# Designing a minibinder for a scallop scavenger receptor-like protein

The target was scavenger receptor class F member 2-like, from Pectinidae.

Target sequence: NLSLNKSTAQSSNYSVNETSPFVHTSGNAVDGKTSQQLDQKSCVHQAEGQTQVWWRVDLQNKVVIENVDIYYREERSWTGWKGRFAGYEVYLSNTTVRHREDRCFIDESQSVDEIQSYVNHRECNGTAQYVTIYNHRESSKRQSWYSDDALLELCEVKVYGCEVGKYGSGNCDQTCSYCRGGLCNPSSGRCLDCQDGYYGSQCMSRCPVKCGSNVCEKDNGD

Starting binder sequence: MKITDEELIRLADELADENVGLSLEEIKRKLREKLADSGLLEQFIFDVYYDAIQKARRRAAARAQ

The predicted pose of the binder on its target:
């Protein structure tokens, strides 16, 4: 989990009154507590009255992400949380500026029953330093059961992958030797592309030297 | 007075229509006054009541059309 205990921020903080300290702060979503009950003080919570909200983790370095898990606040006795989570989006980015091309997921649920409190997003893969969860209520086409305010009540956000240059399921303890840019599959170590002078799936073979050339095809060394 | 989650939800729905005009500060103050000793988490009380009031606001707007 690349997000554990990393630096976080969120757009607003709920408080019971002006003198109470914030207890649902952005760090609650990366503290390793997956309890989805607010009374366990394990979730973030935005302030009321917002039309858009976000939560973000800074992974400190560019990483190769394989997937993102989200644990959302759940109440068995009260189902209003589903209307609050509805419409959320996930972004993988190298900056803190939100761009549409960085969006890897958007929830378009048409009924309350489609909302799950735990979700795994394998479509959220790629290189990034920041993971942002975003929600808004600026569209006139939202379903009637969506909350009026934009809210996020995230209890844990887990980011799976490896730092650039590393691979190995479980602990990222292998090094991607000759991958261009250090980009390899976090599980297999297969390079996206090879540095000059190397070929093969992990770029561990040296290109033949021909007429002073040190460049060959990634798959076969030609 | 201690109440259950289900009793809170019912109470919020029953009172929502008469409270559609309250500001956020008024909602928070009223909840602190009425349910301080309920045994429930204040954030949960607010979330339930606020959602009920917003639904009541939609009902009021629809009747005005």
């Amino acid at each position: 989990n690349l997000s554990l205990n990393k630096s976080t921020a969120q757009s607003s903080n709920y408080s019971v009154n002006e003198t109470s300290p914030f207890v649902h702060t952005s760090g609650n979503a990366v503290d390793g507590k997956t309890s989805q009950q607010l009374d366990q003080k394990s979730c973030v919570h935005q302030a009321e009255g917002q039309t858009q909200v976000w939560w973000r983790v800074d992974l400190q370095n560019k990483v190769v992400i394989e997937n993102v898990d989200i644990y959302y606040r759940e109440e068995r006795s009260w189902t209003g949380w589903k209307g609050r989570f509805a419409g959320y989006e996930v972004y993988l980015s190298n900056t803190t500026v939100r761009h549409r091309e960085d969006r890897c997921f958007i929830d378009e649920s048409q009924s309350v029953d489609e909302i799950q409190s735990y979700v795994n997003h394998r479509e959220c893969n790629g290189t990034a330093q920041y993971v942002t969860i975003y929600n808004h209520r600026e569209s006139s086409k939202r379903q009637s059961w969506y909350s009026d305010d934009a809210l996020l009540e995230l209890c844990e956000v887990k980011v799976y992958g490896c730092e650039v240059g590393k691979y190995g399921s479980g602990n990222c303890d292998q090094t991607c030797s000759y991958c261009r840019g250090g980009l390899c599959n976090p599980s297999s170590g297969r390079c996206l592309d090879c540095q000059d002078g190397y070929y093969g799936s992990q770029c561990m073979s040296r290109c033949p030297v021909k007429c002073g050339s040190n460049v060959c095809e990634k798959d076969n060394g030609d | 007075m201690k109440i259950t989650d289900e009793e809170l939800i019912r109470l919020a729905d029953e009172l929502a229509d008469e409270n559609v005009g309250l500001s956020l500060e008024e909602i928070k103050r009223k909840l602190r006054e009425k349910l301080a000793d309920s045994g429930l988490l204040e954030q949960f009380i607010f979330d339930v009541y606020y959602d009920a009031i917003q639904k009541a606001r939609r009902r009021a707007a629809a009747r005005a059309q």

All structures and outcomes here were computed, and none was tested by experiment.

## The start of helix 3 and the loop before it

The first design combined Leu41Phe, in the binder's loop, with Gln43Asp, on helix 3, and it outperformed the starting design in silico. Leu41 had rested against the target's Leu38 and Asp39, and the broader phenylalanine also reached His24 and Lys41. Asp43 stayed against target Tyr14, added Val16, and hydrogen-bonded to His24 where glutamine had bonded to His45. Fuller coverage of this patch may have helped, though neither change could be credited separately. Both were carried forward in the current lead.

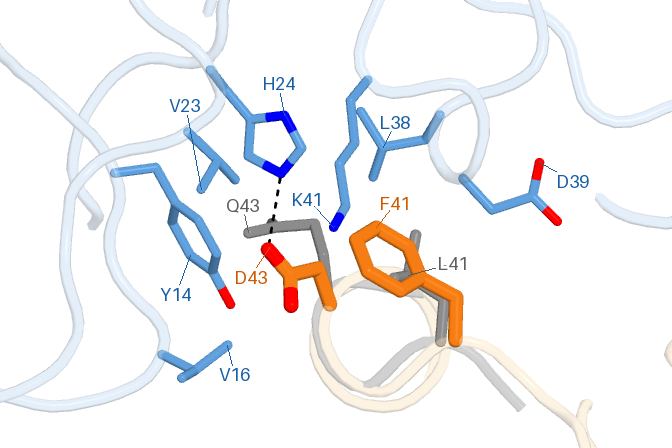
Leu41Phe and Gln43Asp near target Tyr14, Val16, His24, Leu38, Asp39 and Lys41, with old side chains gray, new ones orange and target residues blue. These views use one predicted model apiece and draw its polar contacts as dashes; some don't hold up in repeat predictions, and the text doesn't count them.

With Phe44Tyr on helix 3, computed binding went up, and this design became the current lead. Both rings lay against the target's Glu75 and Trp78, while binder Asp47 now fitted more closely against target Arg73. A hydroxyl may suit these partly charged surroundings, but it formed no new hydrogen bond to the target, so the contacts explained the gain only in part.

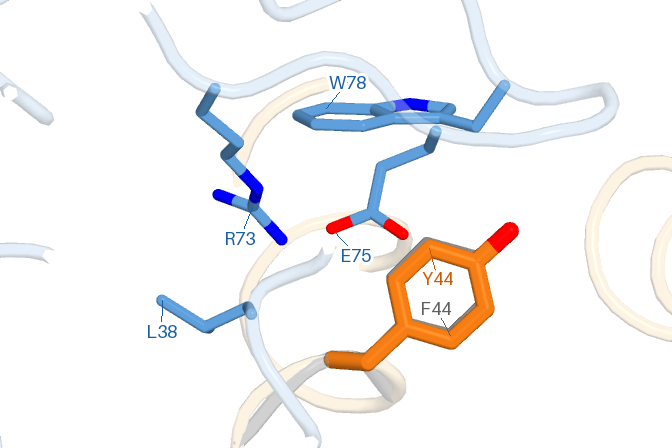
Phe44Tyr beside target Leu38, Arg73, Glu75 and Trp78.

## Helix 3 along the target's Trp78

Val48Asn and Gln54Thr, both on helix 3, made the modelled interface deteriorate sharply. In the current lead, Val48 touched the target's Trp78, and Gln54 lay against target Asp148 while hydrogen-bonding to Asp149. The variant could not be placed reliably on the target. Asparagine is a polar partner for an indole ring, and threonine has less reach than glutamine, so either could have been responsible.

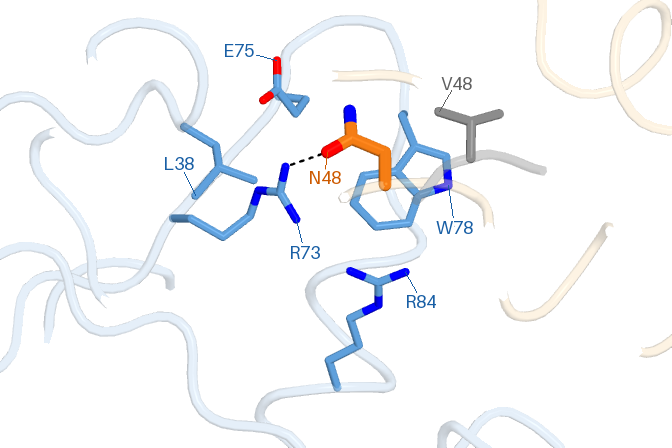
Val48Asn among target Leu38, Arg73, Glu75, Trp78 and Arg84.

The next design paired Leu24Ala on helix 2 with Asp51Ile on helix 3 and underperformed badly in silico. Leu24 had only grazed the target's Glu48, whereas Asp51 had leaned on target Trp78 and formed a salt bridge with Arg84. No dependable binding arrangement emerged. Putting a hydrocarbon beside that arginine seemed the likelier cause, although the alanine could not be excluded.

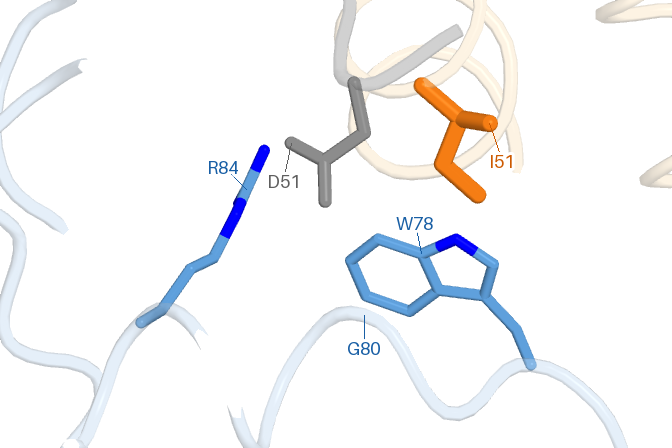
Asp51Ile, laid onto the earlier design's pose, with target Trp78, Gly80 and Arg84.

## Helix 1 beside the target's Ser77

After Asp5Ile on helix 1, the binder was predicted to bind more weakly. Aspartate had skirted the target's Arg76 and Ser77, and isoleucine settled more firmly against Ser77. Elsewhere, binder Asp51 lost its salt bridge to target Arg84, and binder Lys28 its hydrogen bond to the backbone of target Val16. Added nonpolar contact at this polar edge apparently did not compensate.

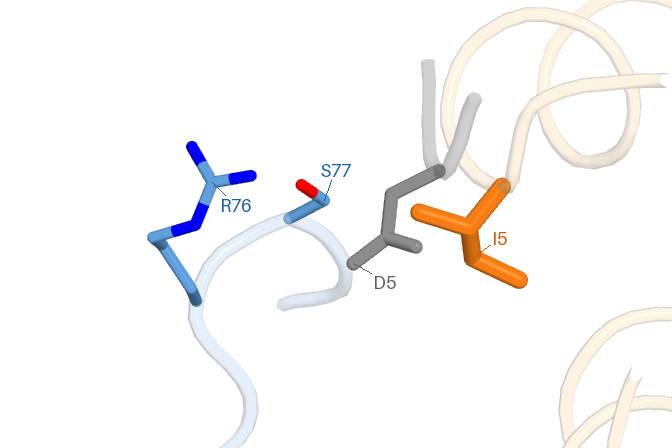
Asp5Ile beside target Arg76 and Ser77.

## The loop and the length of helix 3

Computed binding went down with Phe41Asp in the loop and Asp47Ser on helix 3. Of the patch that Phe41 had covered, aspartate retained only the target's Asp39, itself an acid. Asp47 had formed salt bridges with target Arg73 and Arg84 and a hydrogen bond with His45, whereas serine hydrogen-bonded to Arg73 and touched Trp78. Serine removed a like-charge approach to target Glu153, but the lost charge pairing, the lost ring or both probably mattered more.

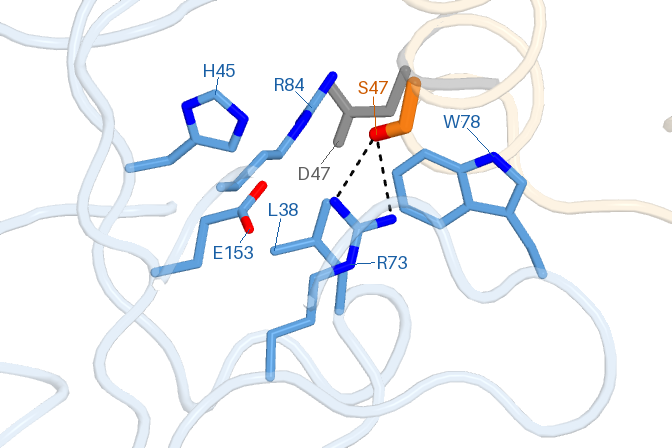
Asp47Ser among target His45, Arg73, Trp78, Arg84 and Glu153.

A design with Val48Ile and Gln54Glu, both on helix 3, was predicted to bind far more weakly. Its position on the target was too uncertain for contacts to be read. Glutamate would bring a negative charge to the target's Asp148 and Asp149 and give up the amide that could donate a hydrogen bond. The larger isoleucine might also have crowded target Trp78.

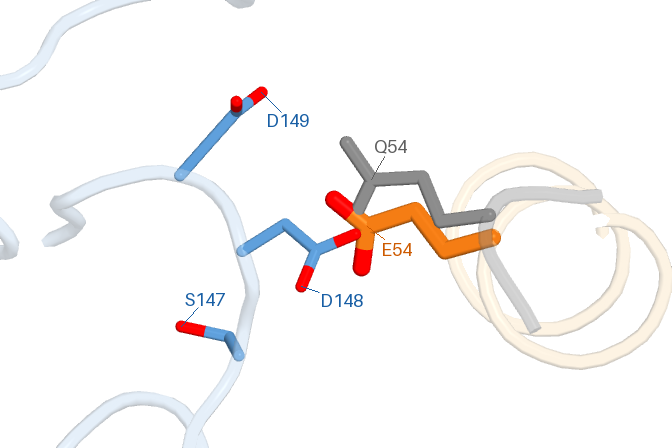
Gln54Glu near target Ser147, Asp148 and Asp149.

When Tyr44Thr and Phe46Trp were made together on helix 3, the modelled interface deteriorated greatly. Tyr44 had covered the target's Glu75 and Trp78, and Phe46 had met target Val16, but the variant found no trustworthy placement. Threonine probably could not fill the space left by a ring, while tryptophan demanded extra room. This design could not separate the two effects.

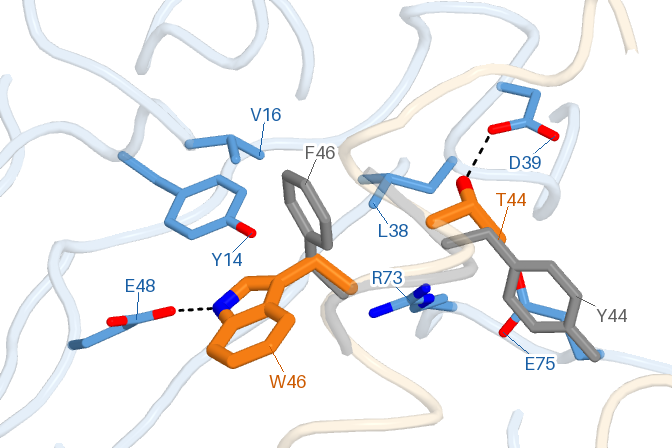
Tyr44Thr and Phe46Trp with target Tyr14, Val16, Leu38, Glu48, Arg73 and Glu75.

## Helices 1 and 2 and the flanks of helix 3

Ile9Met on helix 1, together with Leu24Glu on helix 2, underperformed the current lead in silico. Methionine kept isoleucine's contacts with the target's Ser77 and Trp78, though nearby binder Glu6 no longer sat closely against Ser77. Glu24 made no lasting contact where leucine had brushed target Glu48. Repulsion between those acids, or a looser fit from the flexible methionine, could have accounted for the decline.

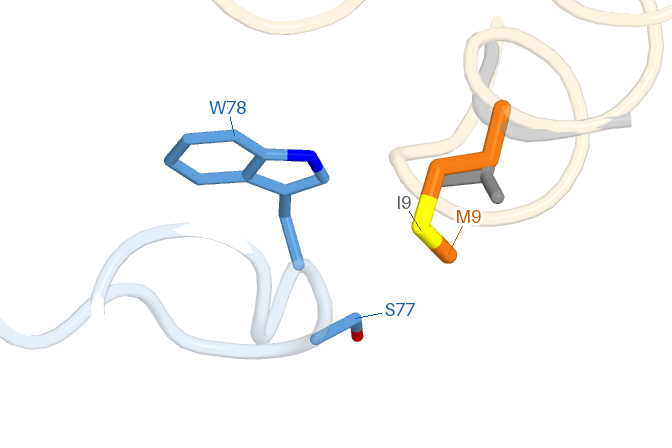
Ile9Met beside target Ser77 and Trp78.

Glu6Gln on helix 1 and Asp43Asn on helix 3 left computed binding essentially unchanged, and the current lead was retained. Gln6 still touched the target's Ser77 but lacked glutamate's hydrogen bond to it. Asn43 kept target Tyr14 and the hydrogen bond to His24, while losing Val16. Unless the changes offset each other, neither position seemed to require a negative charge.

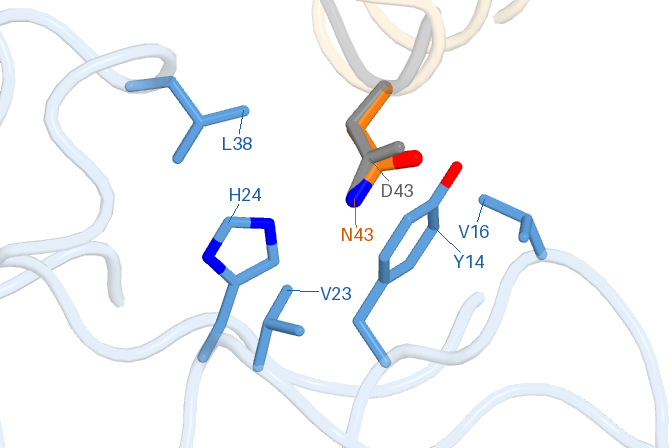
Asp43Asn near target Tyr14, Val16, Val23 and His24.

With Gln54Tyr alone on helix 3, the modelled interface deteriorated. Tyrosine lay against the target's Asp148, as glutamine had, but made no hydrogen bond to Asp149. This isolated change suggested that a flexible amide able to reach Asp149 was worth more here than a large ring.

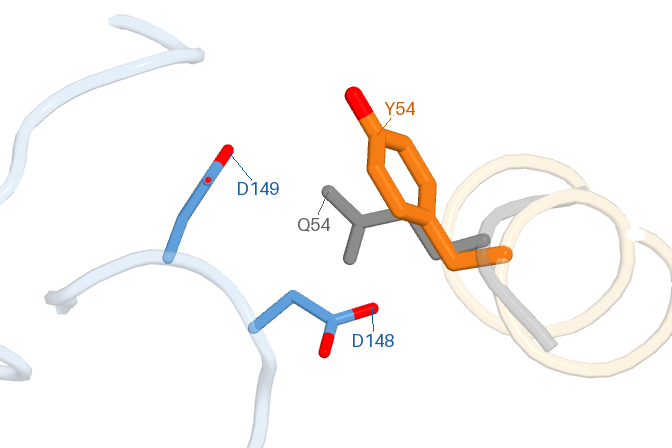
Gln54Tyr beside target Asp148 and Asp149.

The helix 1 changes Asp5Gly and Glu6Arg sent computed binding steeply down. Glu6 had hydrogen-bonded to the target's Ser77, which both new residues merely skimmed. That bond had also been absent with Gln6, so its loss was an unlikely explanation by itself. Glycine may have loosened the helix, and replacing two acids with a net positive charge near target Arg76 may have been unfavorable.

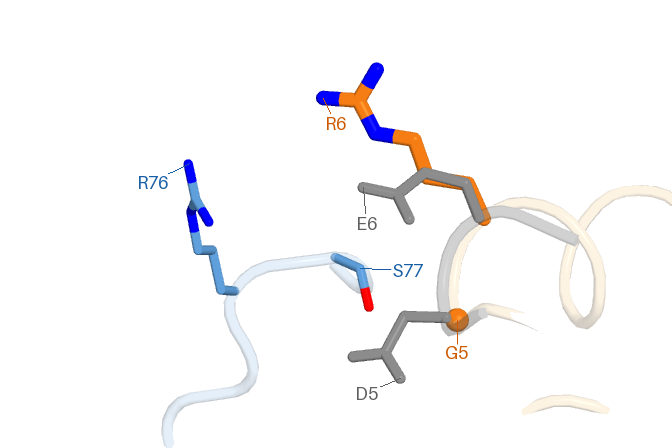
Asp5Gly and Glu6Arg beside target Arg76 and Ser77.

Leu24Asn on helix 2 and Asp51Thr on helix 3 gave a design predicted to bind more weakly. Position 24 remained in marginal contact with the target's Glu48. Thr51 replaced the salt bridge to target Arg84 with a hydrogen bond and lost touch with Trp78. Retaining a polar link might explain why the drop was smaller than with Ile51, but position 24 also differed between those designs.

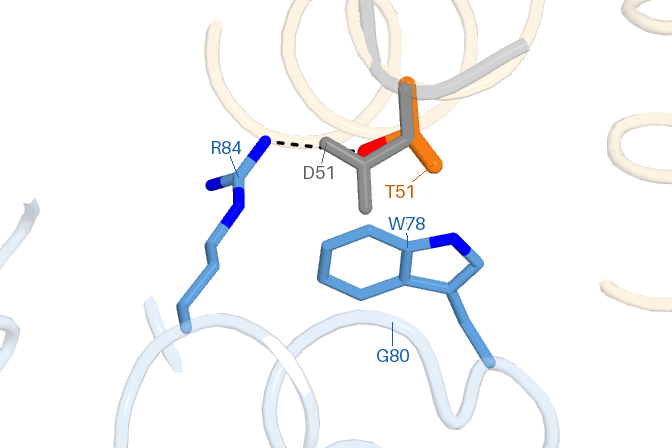
Asp51Thr near target Trp78, Gly80 and Arg84.

Combining Asp43Glu and Gln54Ile on helix 3 produced a design that underperformed by a wide margin in silico. Glu43 preserved aspartate's contacts and lay more closely against the target's His24, while Ile54 touched target Asp148 but could not hydrogen-bond to Asp149. Binder Phe41 also slipped from target Lys41, and binder Asp47 fitted less closely against target Arg73. The missing bond echoed Tyr54, although the longer Glu43 may have contributed by shifting its neighbors.

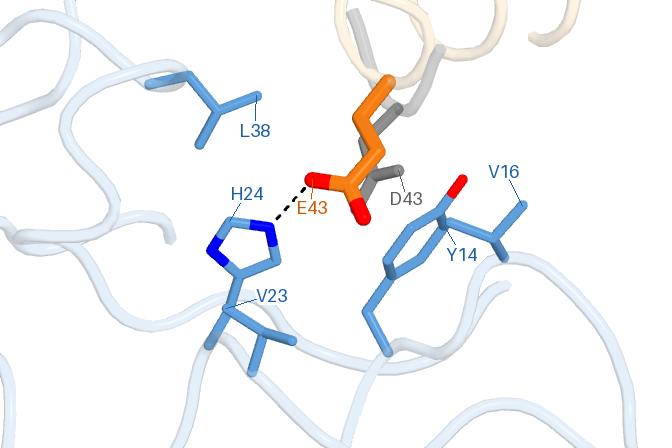
Asp43Glu near target Tyr14, Val16, Val23 and His24.

The modelled interface deteriorated with Phe46Trp and Tyr50Phe on helix 3. Trp46 exchanged phenylalanine's contact with the target's Val16 for Tyr14 and Glu48, hydrogen-bonding to the latter. Phe50 stayed against target Glu48 and Asp149 but lacked the hydroxyl that had bonded to Asp149, a plausible cost. Because tryptophan could be accommodated here, Tyr44Thr became the stronger suspect in the earlier large decline.

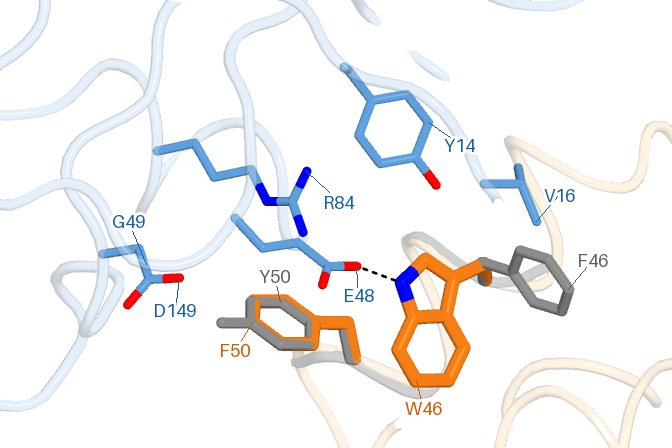
Phe46Trp and Tyr50Phe with target Tyr14, Val16, Glu48 and Asp149.

## Helices 2 and 3 away from the target

With Leu31Phe on helix 2 and Tyr49Met on helix 3, computed binding went up, and both changes entered the current lead. Neither position made consistent contact with the target before or after. Binder Lys28 moved its hydrogen bond from the backbone of target Val16 to that of Ser15 and settled against Val16, while binder Arg58 gained a bond to the backbone of target Ser144. Repacking within the binder may have adjusted the helices, but the contacts did not establish this.

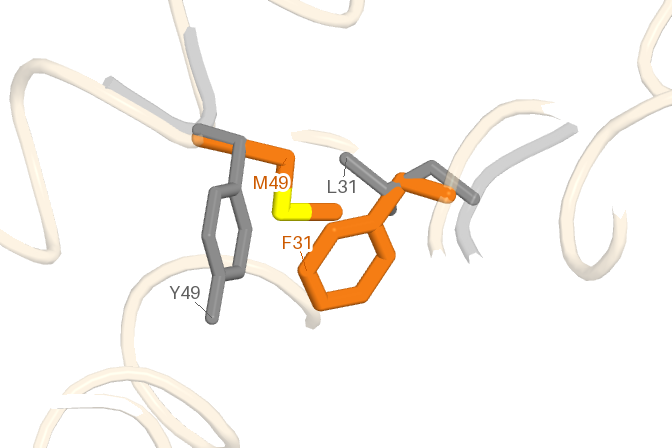
Leu31Phe and Tyr49Met, with no target residue close enough to be drawn.

That design was the best overall. It carried Leu31Phe, Leu41Phe, Gln43Asp, Phe44Tyr and Tyr49Met, and it far outperformed the starting design in silico, with a confidently predicted interface.

Final binder sequence: MKITDEELIRLADELADENVGLSLEEIKRKFREKLADSGLFEDYIFDVMYDAIQKARRRAAARAQ

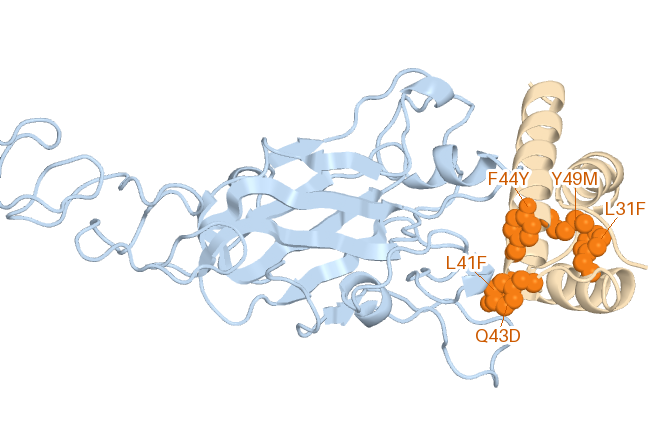
The final complex, with the target pale blue, the binder pale orange and side chains that differ from the start shown as orange spheres.

## What the target wants from a binder

The predictions favored an interface carried by helix 3 and its preceding loop. They favored an aromatic ring at binder position 41 over the target's His24, Leu38, Asp39 and Lys41, a short polar residue at 43 bonding to His24, and tyrosine at 44 against Glu75 and Trp78. Binder Ile9, Val48 and Asp51 also surrounded Trp78, and binder Phe46 met target Val16.

Among polar contacts, the models favored aspartate at binder position 47, facing the target's Arg73 and Arg84, and hydrogen-bond donors at 50 and 54, facing Asp149. Asp51 was also preferred, although its salt bridge to Arg84 was absent from the final model. Binder Lys28 and Arg58, never varied, paired with target Glu48 and Asp148.

The predictions argued against replacing Gln54 and against isoleucine at binder position 5. More tentatively, since these changes came in pairs, they disfavored removing the ring at 41 or 44, altering Leu24 or Val48, neutralizing Asp47 or Asp51, and placing glycine and arginine at 5 and 6.